# Reshaping a minibinder against a Streptococcus DUF5067 protein

Our target is a DUF5067 domain-containing protein from Streptococcus.

Target sequence: MKAGKDSAKSIMKTYGKASDAQMSGDDLSMTYSGKDYSEHVYLTFKKQYDGTFILSHASGNFPTDAVQTDDSYKSDWTKEQFDALNKGDYSNPSNGTKLEDILKDHPKASNAEYTISTVREGEFKKELSVSYNDFKAEDGKLKSVYLSFDTTEDGDTFYLTYKSGPDGD

Starting binder: MRREEASYQLTQFFVDRDGRVRTSREVIPRITEEELEAIVRQLGRPVRRSEDSVTGYALPDDGRVYWILRRLR

This is the structural model for those sequences.
Amino acid sequence: MKAGKDSAKSIMKTYGKASDAQMSGDDLSMTYSGKDYSEHVYLTFKKQYDGTFILSHASGNFPTDAVQTDDSYKSDWTKEQFDALNKGDYSNPSNGTKLEDILKDHPKASNAEYTISTVREGEFKKELSVSYNDFKAEDGKLKSVYLSFDTTEDGDTFYLTYKSGPDGD
Amino acid sequence: MRREEASYQLTQFFVDRDGRVRTSREVIPRITEEELEAIVRQLGRPVRRSEDSVTGYALPDDGRVYWILRRLR
Repeated sequence: MKAGKDSAKSIMKTYGKASDAQMSGDDLSMTYSGKDYSEHVYLTFKKQYDGTFILSHASGNFPTDAVQTDDSYKSDWTKEQFDALNKGDYSNPSNGTKLEDILKDHPKASNAEYTISTVREGEFKKELSVSYNDFKAEDGKLKSVYLSFDTTEDGDTFYLTYKSGPDGD
Repeated sequence: MRREEASYQLTQFFVDRDGRVRTSREVIPRITEEELEAIVRQLGRPVRRSEDSVTGYALPDDGRVYWILRRLR
């Protein structure tokens, strides 16, 4: 999903029919809900000059194919590998460890999702959330690792901006 | 053997020192009561228990994590 380039038609092709859709003036709102109504994806589209509707606001969690997942995930993380990860910062996000480098040693995760939020109308922050949870991990392997990645404004490259592991107690 | 297993949804809210919140959700399938308690100890300090959920938090070095384990059917 790219900022300012997705139309309502394109979104429905990718994610299926919305659970709810409403028009209010030039705004089209679409909601995708889980079966138990506890999960929501909310999208707002603004009508353009040419009559098309372009994504203006988005929030929620979306499927991703950037990281493969495994229902039977077994931890392959050591403390040393986790400690070696570099978090980027606001002023130099490209200093963060790249997703592609992490995937060399940790190609599959227990879960992965895009999280999208709106910075301003038509401008979105796409985050990749990756969880490596194996609460029955062998000695010497970490039971819980959570990583979050951001992209640069104009790229599909993901850089690590946040890491969390179990030995933060 | 496995007699009283249930699946749980784990939701975690990772709050960094700048206040930015990141959310993770994951299903932990088919765990026993003993395994649930081990996971709760690993996640940190439970704050509230109800019949079908446990909530708590942890204080990692550079932030705070709030977590919820909710029993699924």

Every structure and binding outcome here is a prediction, with no experimental measurement behind it.

## The binder's strands

We begin with binder arginine 70 to isoleucine, on strand 5, where the arginine has no lasting contact with the target. Introduce this substitution and what you get is no real shift in predicted binding. Isoleucine finds no steady partner either, which probably explains it. The starting design remains our running best.

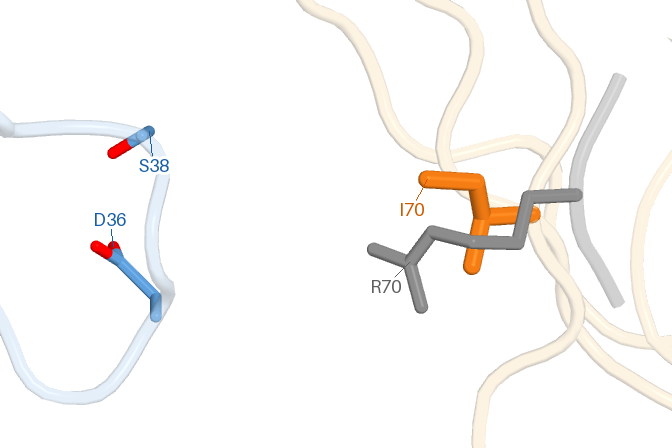
Arginine 70 to isoleucine, with the old side chain gray, the new one orange, and target Asp36 and Ser38 blue. Here and below, any dashes link polar atoms that lie close in one sampled model; a bond that most other predictions lack is treated as absent in the text.

Now take serine 24 to phenylalanine, on strand 2. The serine hydrogen-bonds to target Ser131 and rests against Tyr146. Per the model, binding moves upward, and we carry Phe24 forward. The ring lies against target Ser129, Val130, Tyr146, Leu147 and Tyr162, so the likely benefit is covering a partly aromatic patch too broad for serine. The pose also shifts: among other changes, binder Gln12 gains a hydrogen bond to target Tyr146, while binder Arg20 loses its salt bridge to target Asp150.

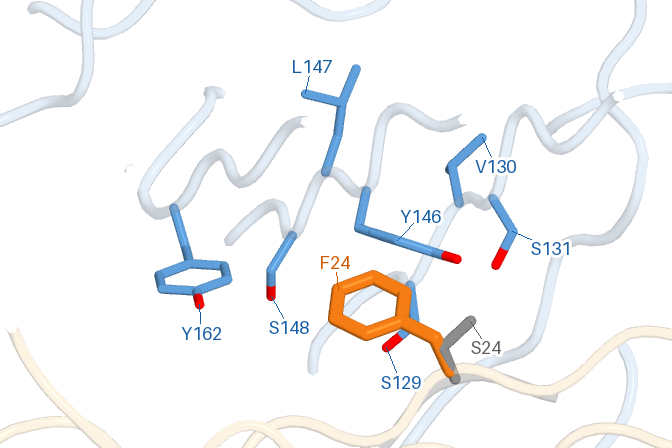
Serine 24 to phenylalanine near target Ser129, Tyr146 and Tyr162, with the old binder laid onto the new pose.

Next we pair leucine 10 to phenylalanine with arginine 70 to lysine. Leu10, on strand 1, touches target Phe135, and in the shifted pose Arg70 forms a salt bridge with target Asp20 and leans on Tyr37. The pair greatly weakens predicted binding, so we keep neither. The binder can no longer be placed reliably, leaving no contacts to tell us which substitution is responsible.

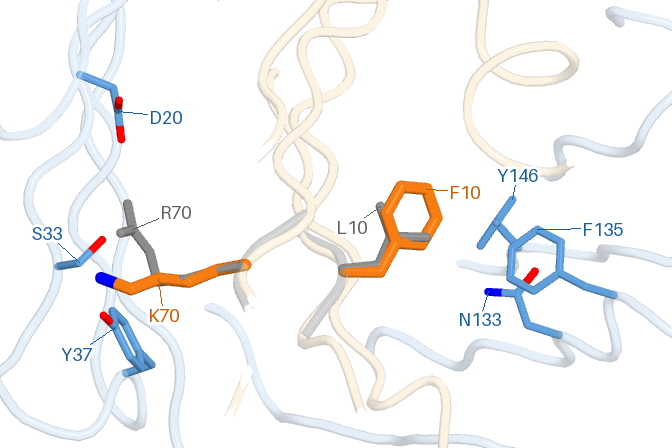
Leucine 10 to phenylalanine and arginine 70 to lysine, laid onto the earlier pose, with target Phe135, Asp20 and Tyr37.

Also on strand 1, consider phenylalanine 14 to histidine. The phenylalanine sits against target Tyr146, Tyr162 and Ser164. For this variant, the interface is predicted to bind better, and His14 joins the running best. Histidine keeps both tyrosine contacts and adds a hydrogen bond to Tyr162, while binder Arg20 regains target Asp150. A polar ring plausibly suits tyrosines, which offer both a flat face and a hydroxyl.

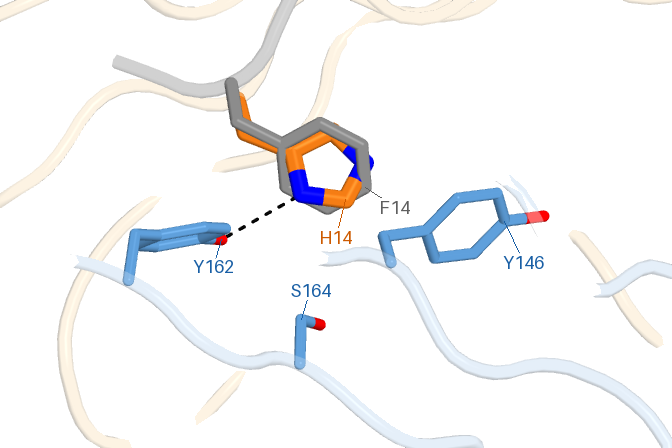
Phenylalanine 14 to histidine, with target Tyr146, Tyr162 and Ser164.

Back on strand 2, we combine threonine 23 to isoleucine with glutamate 26 to threonine. Thr23 only grazes target Ser129, while Glu26 hydrogen-bonds to target Ser110 and touches Asn133. The computed binding call is a loss, and the running best stands. Thr26 keeps both partners, and binder Ile23 and Arg25 gain backbone hydrogen bonds to target Ser129 and Ser131, respectively. Binder Gln42 does leave target Phe135, but the contacts give no clear explanation.

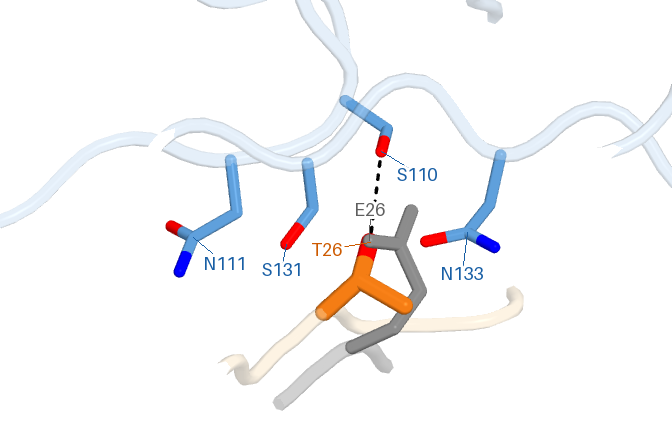
Glutamate 26 to threonine, with target Ser110, Ser131 and Asn133.

## A loop, the helix and strand 2

What about aspartate 62 to glutamate? This loop residue has no steady partner in the running best. What the substitution produces is essentially unaltered predicted binding, so Asp62 stays. The longer acid apparently still has nothing to hold on to.

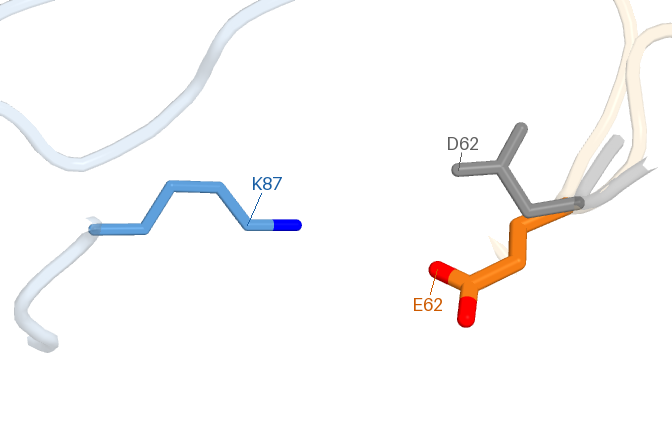
Aspartate 62 to glutamate, with target Lys87.

Here is threonine 23 to isoleucine again, now with isoleucine 39 to alanine. Thr23 brushes target Ser129, and Ile39, on the helix, meets target Phe135. Introduce both and you get a steep decline in predicted binding, so we set them aside. Ile23 only skims target Asn61, Thr115 and Ser129, and Ala39 still reaches Phe135. These contacts don't account for so large a drop.

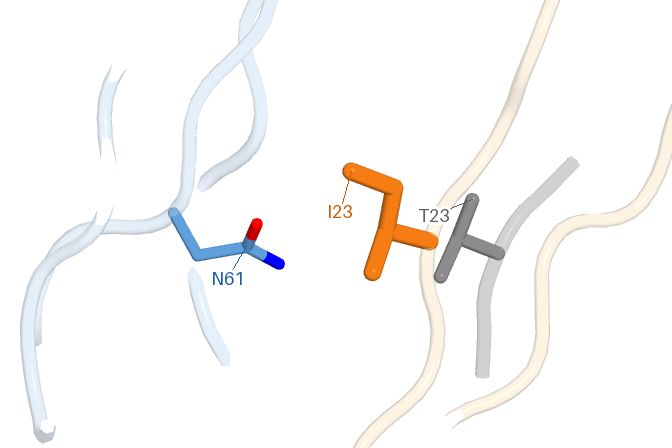
Threonine 23 to isoleucine, with target Asn61.

Next comes arginine 22 to lysine, on strand 2, where the arginine lies against target Tyr162. Relative to the running best, modelled binding moves downward, and we keep arginine. Lysine touches target Ser148 and Tyr162 and forms a salt bridge with Glu127, but binder Arg20 loses its bridges to target Glu127 and Asp150. The new ion pair may come at its neighbour's expense.

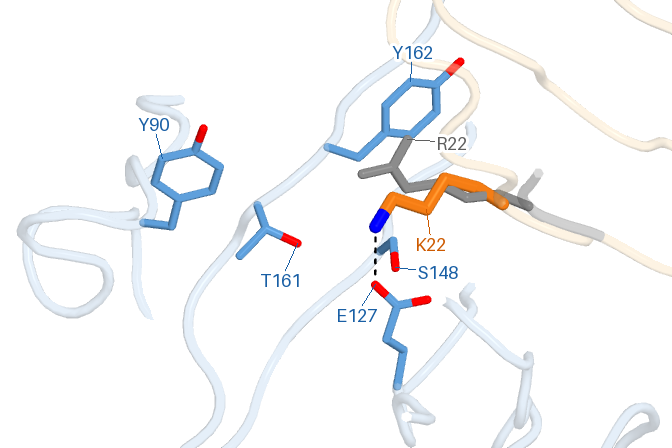
Arginine 22 to lysine, with target Glu127, Ser148 and Tyr162.

Now try phenylalanine 24 to arginine, replacing the ring that covers target Tyr146, Leu147, Tyr162 and their neighbours. This sharply weakens predicted binding, and Phe24 stays. Arginine touches target Ser129 and hydrogen-bonds to Ser131, but gives up both tyrosines. Binder Arg25 also loses its salt bridge to target Glu113. The new polar contacts seem a poor exchange for aromatic packing.

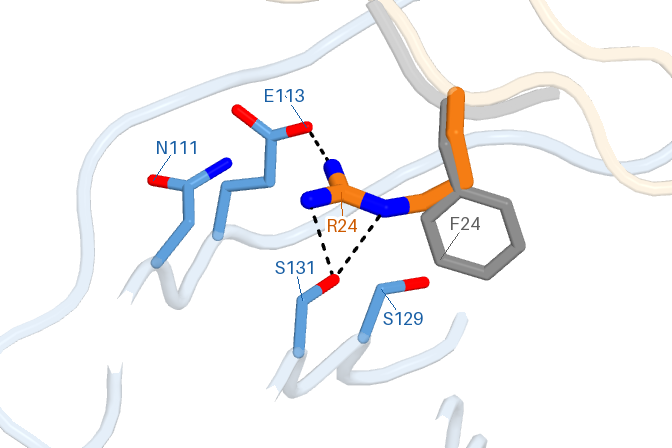
Phenylalanine 24 to arginine near target Glu113, Ser129 and Ser131, with the old binder laid onto the new pose.

Let's put glutamate 26 to threonine together with isoleucine 39 to alanine. Recall that Glu26 meets target Ser110 and Asn133, and Ile39 meets target Phe135. For this variant, the modelled interface binds better, and both substitutions go forward. The smaller side chains keep those partners, and binder Arg25 gains a backbone hydrogen bond to target Ser131, perhaps because the strand settles more comfortably.

We can't credit either substitution alone. Notice, though, that each fares worse when paired with Ile23, which makes that isoleucine the suspect in the earlier losses.

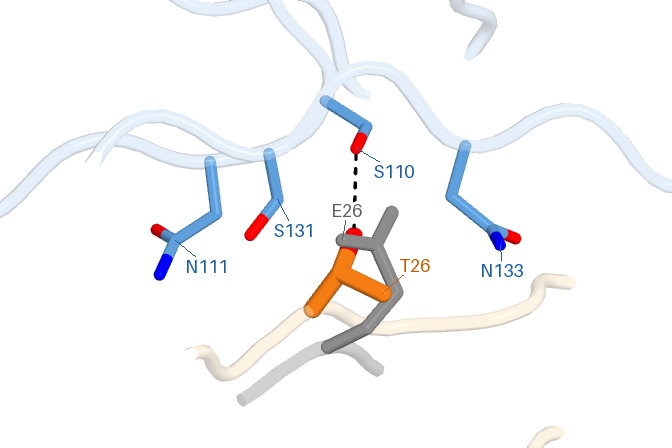
Glutamate 26 to threonine, with target Ser110, Asn111, Ser131 and Asn133.

Suppose we now return phenylalanine 24 to serine. The ring currently contacts target Ser129, Tyr146, Leu147 and Tyr162. The predicted binding call is a heavy loss, so we retain phenylalanine. No dependable pose emerges with serine, which fits the idea that the ring anchors this interface.

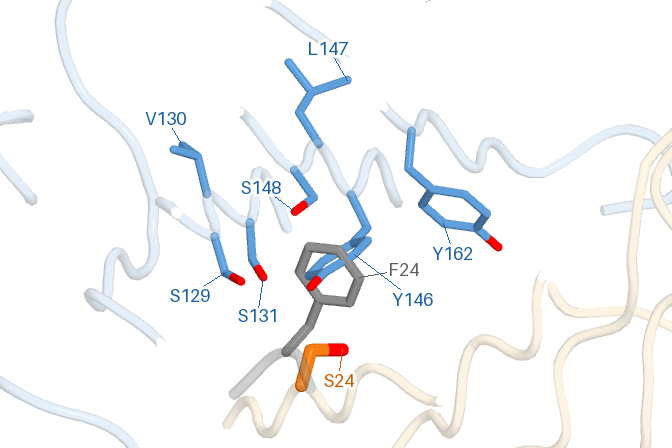
Phenylalanine 24 to serine, with target Ser129, Tyr146, Leu147 and Tyr162.

Further along strand 2 is valine 27 to proline. The valine makes no consistent target contact. What this produces in the model is much the same binding, and Val27 stays. Proline touches target Asn111, and binder Thr26 gains a hydrogen bond to target Ser131. However, binder Arg25 loses its own bond to that serine, and binder Leu10 leaves target Phe135. The changes may simply cancel.

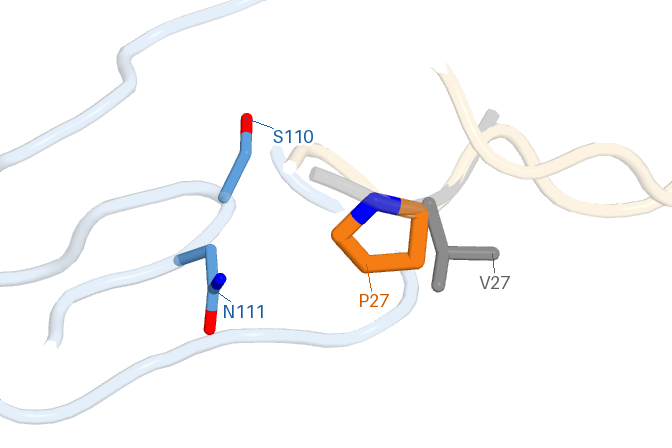
Valine 27 to proline, with target Ser110 and Asn111.

## Around the target's tyrosines

We turn to histidine 14 to arginine. The histidine touches target Tyr146 and Tyr162, hydrogen-bonding to the latter. Make this substitution and you get a decline in predicted binding, so His14 remains. Arginine still touches both tyrosines, but hydrogen-bonds to target Ser164 instead. Of the three residues seen here, only histidine combines a ring with a bond to Tyr162, which may be its advantage.

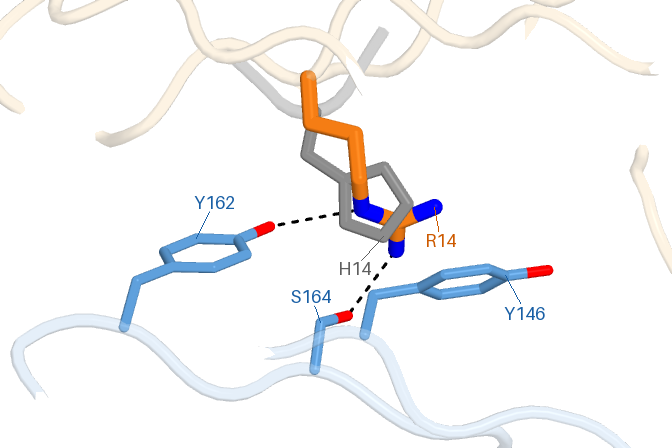
Histidine 14 to arginine, with target Tyr146, Tyr162 and Ser164.

In the loop, we take aspartate 62 to serine. The aspartate now just brushes target Gly168. Per the model, binding moves neither up nor down to speak of, and the running best is unchanged. Serine makes only glancing contact with target Tyr162, so this position probably contributes little.

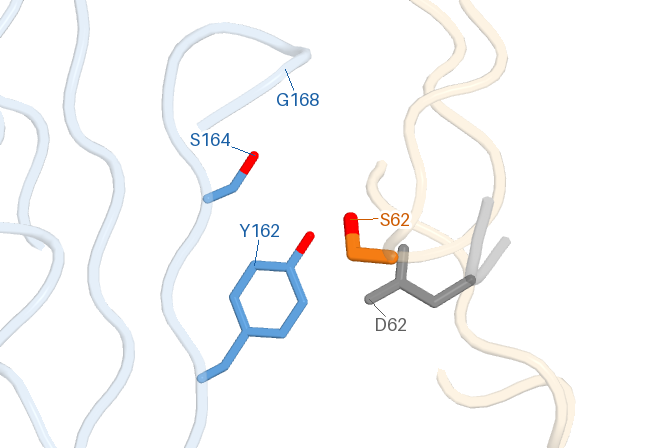
Aspartate 62 to serine, with target Tyr162, Ser164 and Gly168.

Now combine arginine 22 to glutamate with proline 60 to arginine. In the running best, Arg22 forms a salt bridge with target Glu127 and rests on Tyr162, while the loop's Pro60 touches target Gly168. The pair severely weakens predicted binding and is dropped. There is no trustworthy pose to inspect. Repulsion between binder Glu22 and target Glu127 is plausible, but losing the rigid proline could matter too.

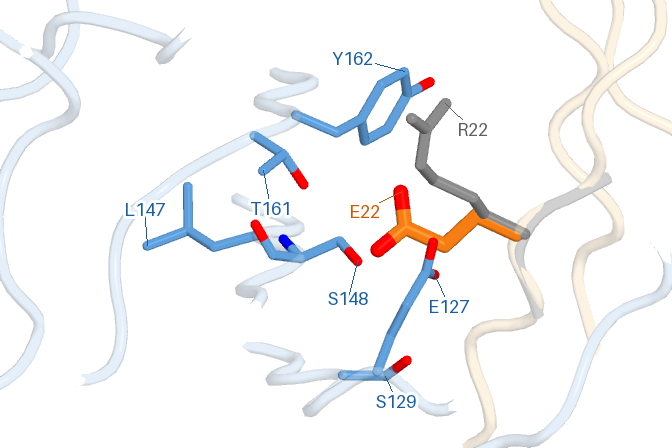
Arginine 22 to glutamate, laid onto the earlier pose, with target Glu127, Ser148 and Tyr162.

## Beside target Asn133 and Phe135

Consider isoleucine 28 to leucine, on strand 2, where the isoleucine sits against target Phe135. This variant is predicted to bind worse, so we keep Ile28. Leucine still reaches Phe135, and binder Phe24 even picks up target Val130, so the contacts leave the result unexplained. Isoleucine's greater preference for strands may play a part.

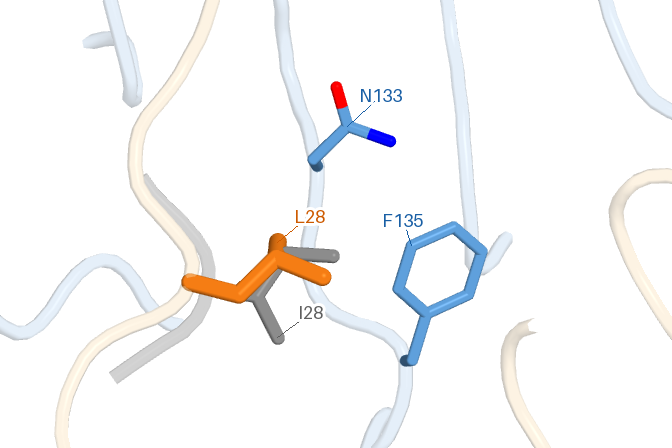
Isoleucine 28 to leucine, with target Asn133 and Phe135.

Two residues back is threonine 26 to isoleucine. The threonine hydrogen-bonds to target Ser110 and touches Asn133. The computed binding call is a loss, and Thr26 stays. Isoleucine contacts both partners without the hydrogen bond, and binder Arg25 loses its backbone bond to target Ser131. Glutamate and threonine both offer Ser110 a side-chain oxygen, which is probably what isoleucine is missing.

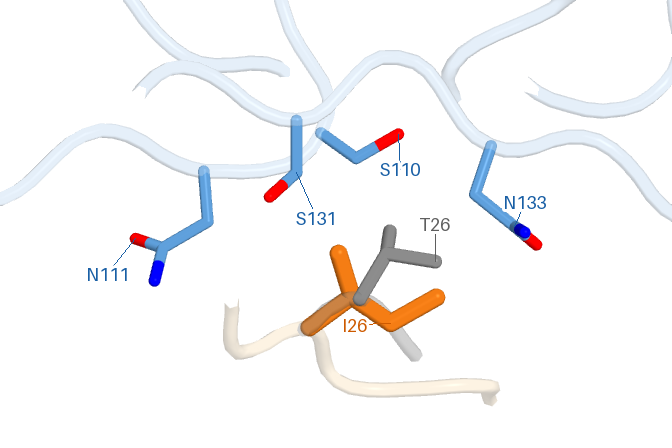
Threonine 26 to isoleucine, with target Ser110, Ser131 and Asn133.

## The whole interface

The best design overall carries serine 24 to phenylalanine, phenylalanine 14 to histidine, glutamate 26 to threonine and isoleucine 39 to alanine. It is predicted to bind far better than the start, with a confidently modelled interface.

Its sequence: MRREEASYQLTQFHVDRDGRVRTFRTVIPRITEEELEAAVRQLGRPVRRSEDSVTGYALPDDGRVYWILRRLR

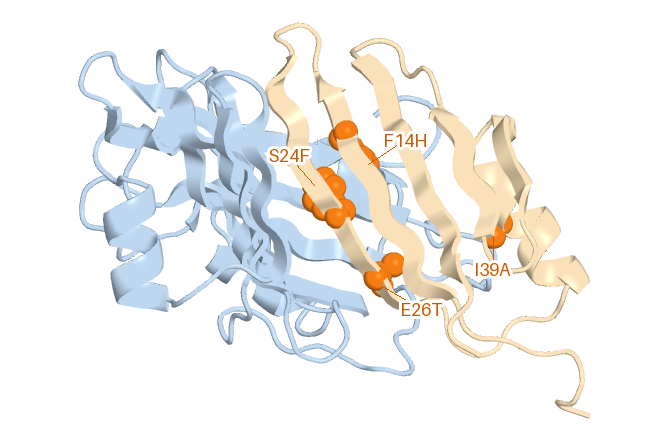
The final complex, with the target pale blue, the binder pale orange and side chains that differ from the start as orange spheres.

So what does this target want? The predictions favor rings against its Tyr146 and Tyr162: phenylalanine at binder position 24 for broad packing, and histidine at 14 for packing plus a hydrogen bond. They favor arginine at binder position 22, alongside Arg20, facing target Glu127, and a small hydrogen-bonding residue at 26, facing target Ser110. Around target Phe135, the favored design places hydrophobic binder residues Leu10, Ile28, Ala39 and Leu43, although alanine's benefit appears only together with Thr26.

On the binder, the predictions argue against serine or arginine at 24, arginine at 14, lysine at 22, isoleucine at 26 and leucine at 28. Isoleucine at 23 is suspect too, as are Phe10 with Lys70 and Glu22 with Arg60, though that evidence comes only from paired substitutions. The changes tried at 27 and 62 make little predicted difference.